User: The target is a bacterial GxxExxY protein: MANLVEKDLSYKVVGILFGVYNGLGGGYQEKYYQRAIARELRRQGIEFKEQLVMPLEFGGQPIGRYFLDFLIEDRMVLEVKATSRFYFRDVKQVLAYLKRANIELGVLANFSRNNLQLKRVLRGHSR

The starting design is a 64-residue minibinder: QEIKLTEEELKEVLKIYSGWISITLDNDKEKGIKIVSLTVGNDPEMLKIGEALFDAAAEIEDAQ

How does it sit?

Model: The binder's second strand pairs with a target strand at Leu116 and Leu118. Its second helix lies across the target's helical Tyr11, Val14 and Phe18 and reaches target Arg120. All structures and outcomes here are computed from models of the interface, not measured.

User: With that as the current lead, what does L38F/V40F/G41T do?

Model: Binder strand residues Leu38 and Val40 make backbone hydrogen bonds to target Leu118 and Leu116. Val40 also touches target Phe18, and Gly41 grazes Asn114 and Asn115. Predicted binding is much weaker, with no reliable placement. Larger side chains may crowd the paired strands.

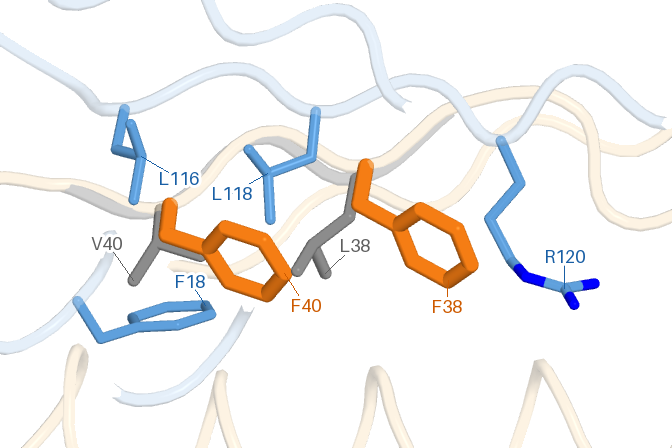
L38F and V40F near target Phe18, Leu116 and Leu118, with old side chains gray, new ones orange and target residues blue. Dashes in these pictures mark polar contacts in a single prediction; the discussion ignores those that don't recur across predictions.

User: And L38D alone?

Model: This replaces the leucine paired with target Leu118 and is predicted to be strongly deleterious. The docking becomes uncertain, probably because a charge is poorly tolerated in nonpolar surroundings.

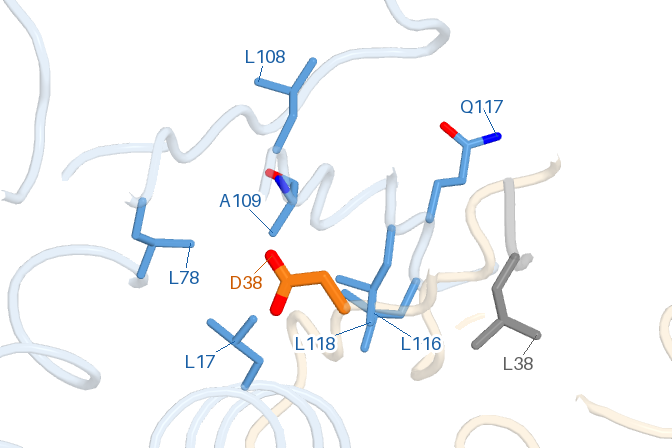
L38D overlaid on the earlier pose, near target Leu116, Gln117 and Leu118.

User: What about L47P/D55I/D62N?

Model: On the binder's helix, Leu47 touches target Phe18, Tyr21 and Asn22, and Asp55 touches Tyr11. Asp62 meets target Leu4 and Val5 and forms a salt bridge with Arg120. Predicted binding is far weaker, and no dependable complex emerges. Proline may distort the helix while asparagine forfeits the charge pair.

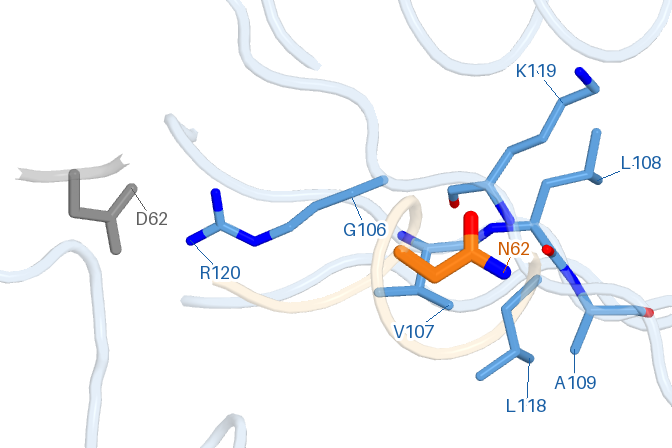
D62N overlaid on the earlier pose, with target Leu118, Lys119 and Arg120.

User: How does V36M/F54Q/A63V fare?

Model: The binder's helical Phe54 rests against target Val14, Leu118 and Arg120. Its Val36 skims target Lys119, and Ala63 has no lasting contact. The combination is predicted to be highly deleterious, leaving the arrangement unresolved. Losing the aromatic ring is a plausible cause, though it isn't isolated.

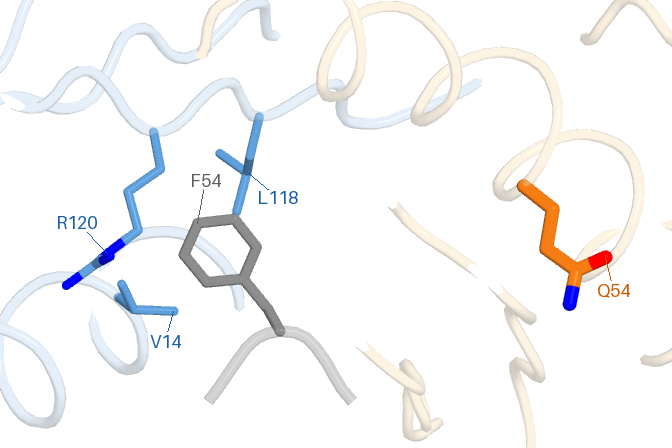
F54Q overlaid on the earlier pose, beside target Val14, Leu118 and Arg120.

User: L47Q/E59D?

Model: Binder Leu47 covers the target's Phe18 patch, and Glu59 hydrogen-bonds to target Tyr11. Predicted binding is weaker, without a trustworthy placement. Glutamine may suit the aromatic patch poorly, or aspartate may fall short of the tyrosine.

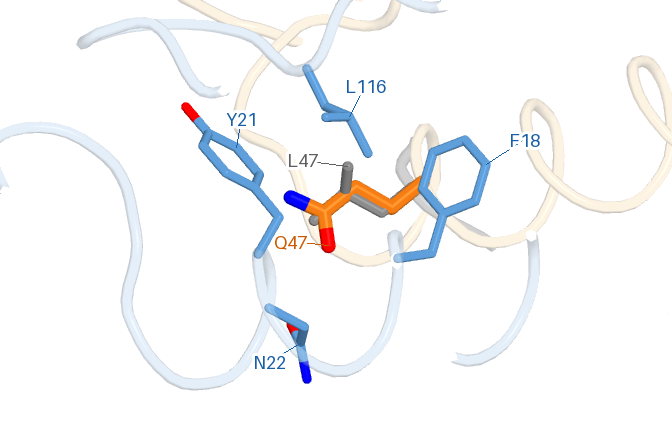
L47Q beside target Phe18, Tyr21 and Asn22.

User: What happens with K34R/E51T/D55P?

Model: The binder's strand residue Lys34 brushes target His125, while its helical Glu51 and Asp55 touch Phe18 and Tyr11. Predicted binding is much weaker, and the new contacts are uncertain. A mid-helix proline is the likeliest culprit, since it interrupts backbone hydrogen bonding.

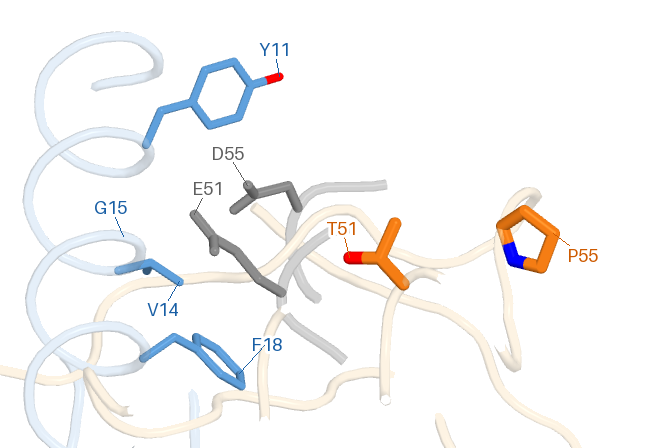
E51T and D55P overlaid on the earlier pose, near target Tyr11, Val14 and Phe18.

User: And L38F/L47A?

Model: These replace the leucines at target Leu118 and the Phe18 patch. The pair is predicted to be strongly deleterious, with no settled binding mode. Phenylalanine could crowd the strand, while alanine could leave the patch uncovered.

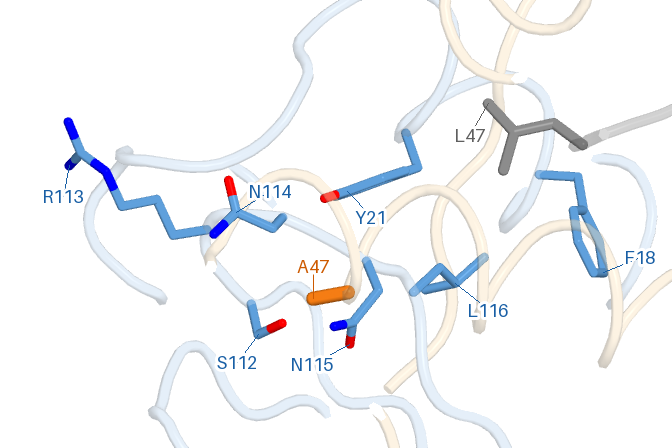
L47A overlaid on the earlier pose, near target Phe18, Tyr21 and Leu116.

User: What does P44Y do?

Model: Pro44, early in the binder's second helix, only grazes target Asn22. Predicted binding is far weaker, and the binder cannot be placed reliably. That faint contact doesn't explain it, though proline may help start the helix.

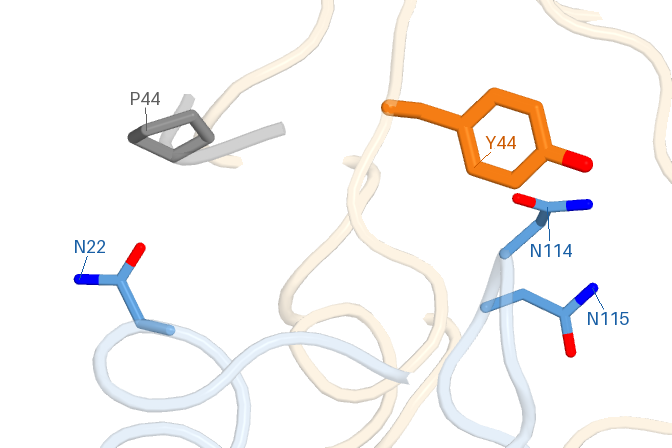
P44Y overlaid on the earlier pose, near target Asn22, Asn114 and Asn115.

User: G50F?

Model: The binder's helical Gly50 lies just within reach of target Phe18. The edit is predicted to be very deleterious, with no convincing fit. There is probably no room for a ring here.

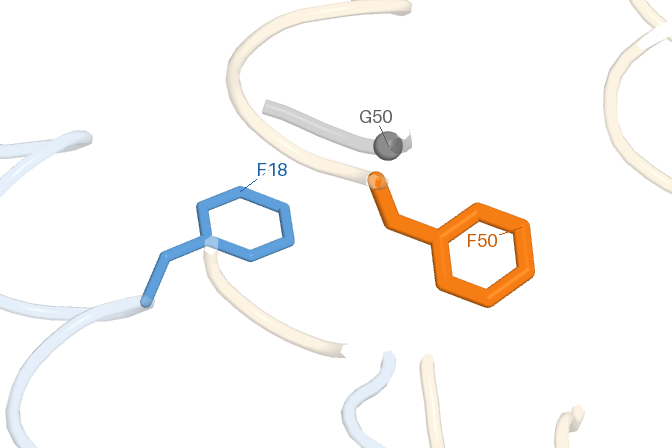
G50F overlaid on the earlier pose, beside target Phe18.

User: How about Q1M/D26E/E61D?

Model: Binder Gln1 and Asp26 have no persistent target contact. Its helical Glu61 forms a salt bridge with target Arg120 and touches Leu122 and His125. Predicted binding is much stronger, making this design the current lead. None of the new residues holds a contact, but binder Gly32 and Lys34 gain backbone hydrogen bonds to target Gly124 and Leu122, and binder Ile33 meets Leu95. Shortening residue 61 may let the strands pair further, although the edits aren't separated.

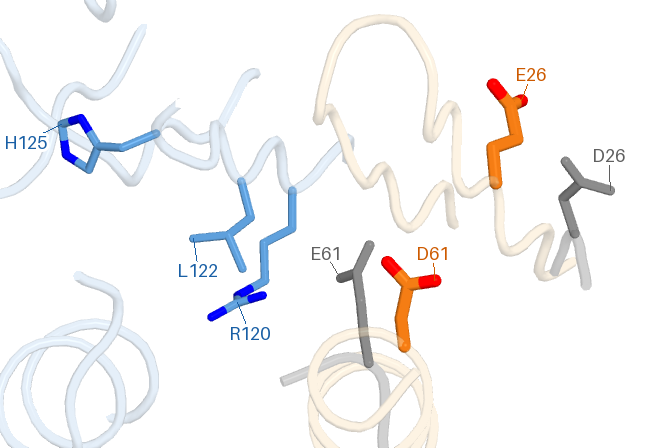
E61D and D26E, shown with target Arg120, Leu122 and His125.

User: What does E51F do to that design?

Model: Binder Glu51 leans on target Phe18. Predicted binding becomes much weaker, and the docking is unclear. Despite the aromatic neighbour, a rigid ring may not fit where a flexible side chain does.

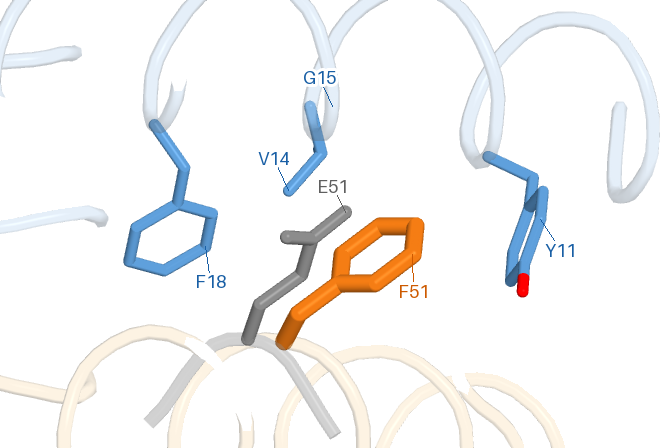
E51F near target Tyr11, Val14, Gly15 and Phe18.

User: And D55L?

Model: Binder Asp55 touches target Tyr11. The edit is predicted to be strongly beneficial and joins the current lead. Leu55 contacts target Ser10, Tyr11 and Val14, probably covering this largely nonpolar surface without the cost of burying a charge. Target Tyr11 gains contact with binder Glu2 but loses its hydrogen bond to Glu59, and binder Lys4 approaches the like-charged target Lys7.

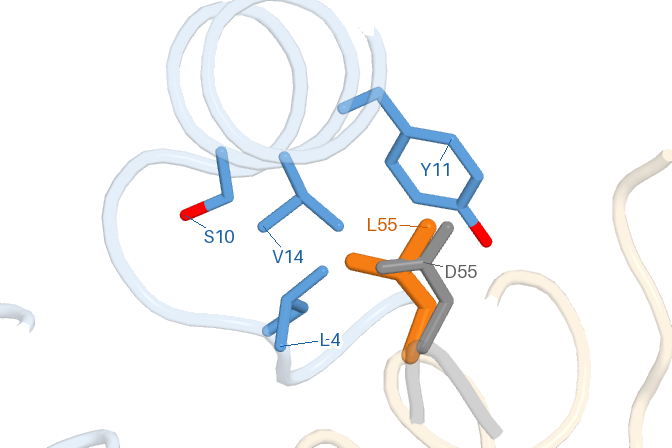
D55L beside target Ser10, Tyr11 and Val14.

User: What about I35Q?

Model: Ile35, on the binder's strand, now rests on target Val121. The edit is predicted to be neutral and isn't kept. Glutamine makes the same contact, suggesting that this position tolerates polarity.

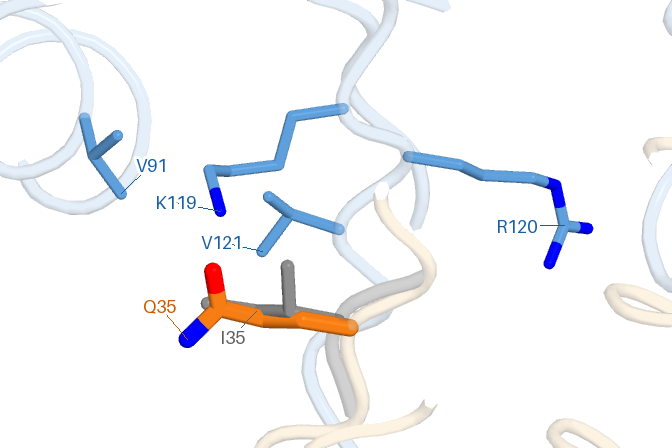
I35Q near target Val91, Lys119 and Val121.

User: K34S/F54D?

Model: Binder Lys34 pairs with target Leu122, and Phe54 sits against Val14, Leu118 and Arg120. Predicted binding is far weaker, with no credible placement. Serine can still make backbone bonds, so suspicion falls on putting aspartate into a hydrophobic site.

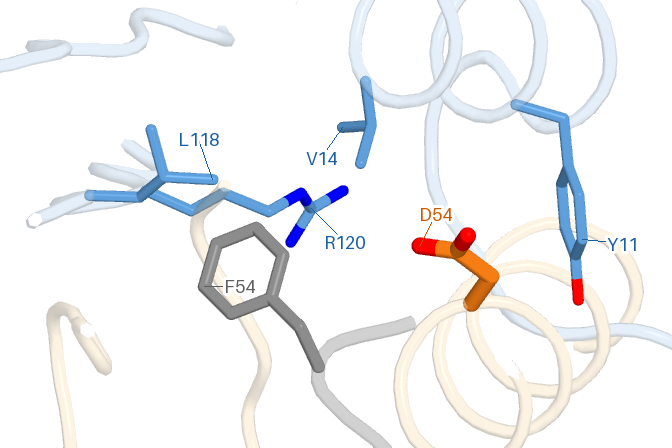
F54D overlaid on the earlier pose, near target Val14, Leu118 and Arg120.

User: How does G32Y/L55F/E59D compare?

Model: Binder Gly32 pairs with target Gly124, Leu55 covers the Tyr11 patch, and Glu59 touches target Leu4. Predicted binding is about the same, so the current lead stays. Tyr32 keeps the backbone bond and lies along target Gly124, His125 and Ser126. Phe55 retains target Tyr11 and Val14, and Asp59 forms a salt bridge with Lys7. Losses may offset the gains: binder Glu2 leaves Tyr11, and Asp62 loses its Leu4 contact and Val5 hydrogen bond.

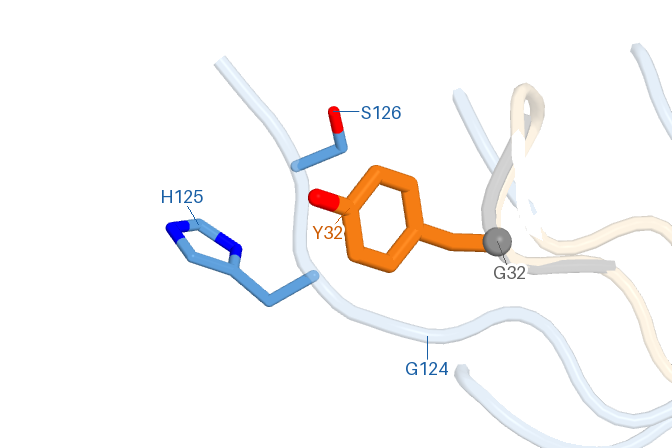
G32Y beside target Gly124, His125 and Ser126.

User: And E26D/D61I?

Model: Neither Glu26, on the binder's first strand, nor its Asp61 holds a target contact. Predicted binding is stronger, and this becomes the current lead. The restored Asp26 still has no steady partner, while Ile61 just brushes target Arg120. Contacts explain little here, though isoleucine may suit the helix better than aspartate.

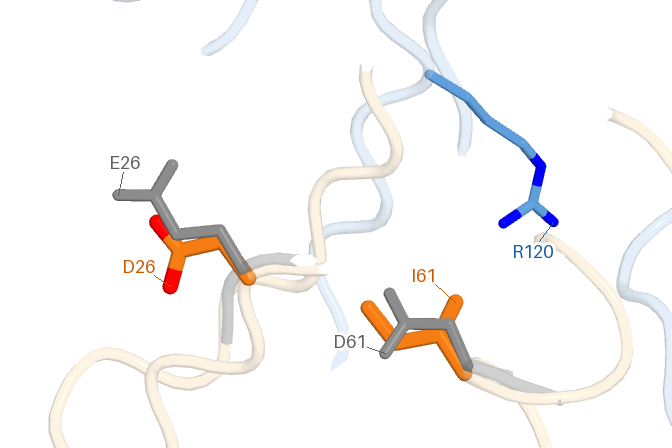
E26D and D61I, shown with target Arg120.

User: Which design is best overall?

Model: The one carrying Q1M/D55L/E61I relative to the start, with much stronger predicted binding and a confidently modelled interface: MEIKLTEEELKEVLKIYSGWISITLDNDKEKGIKIVSLTVGNDPEMLKIGEALFLAAAEIIDAQ

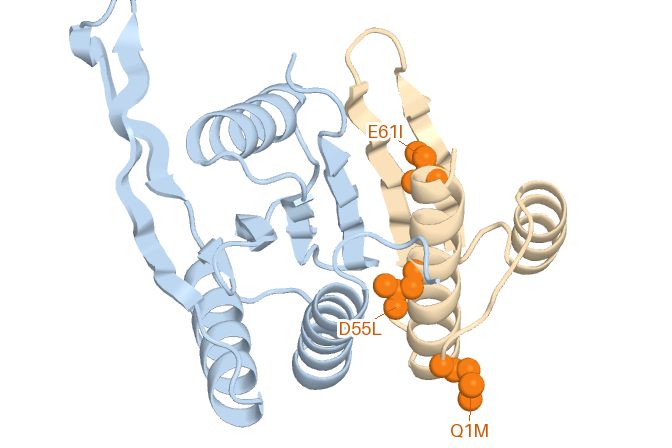
The final complex, with the target pale blue, the binder pale orange and the Q1M/D55L/E61I side chains as orange spheres.

User: What does this target want from a binder?

Model: The predictions favor a long paired strand, with binder residues 32, 34, 36, 38, 40 and 42 bonding through their backbones to the target from Gly124 back to Asn114. They also favor hydrophobic cover: binder Leu38, Val40 and Leu47 around target Phe18, Phe54 against Val14 and Leu118, and leucine rather than aspartate at 55 against Tyr11. Binder Asp62 supplies the charge partner for target Arg120, so position 61 needn't be acidic.

They disfavor charge at binder position 38 and aromatic rings at 44, 50 and 51. Designs with polar residues at 54, small or polar ones at 47, or prolines within the helix also fare worse, though that evidence comes only from combined edits.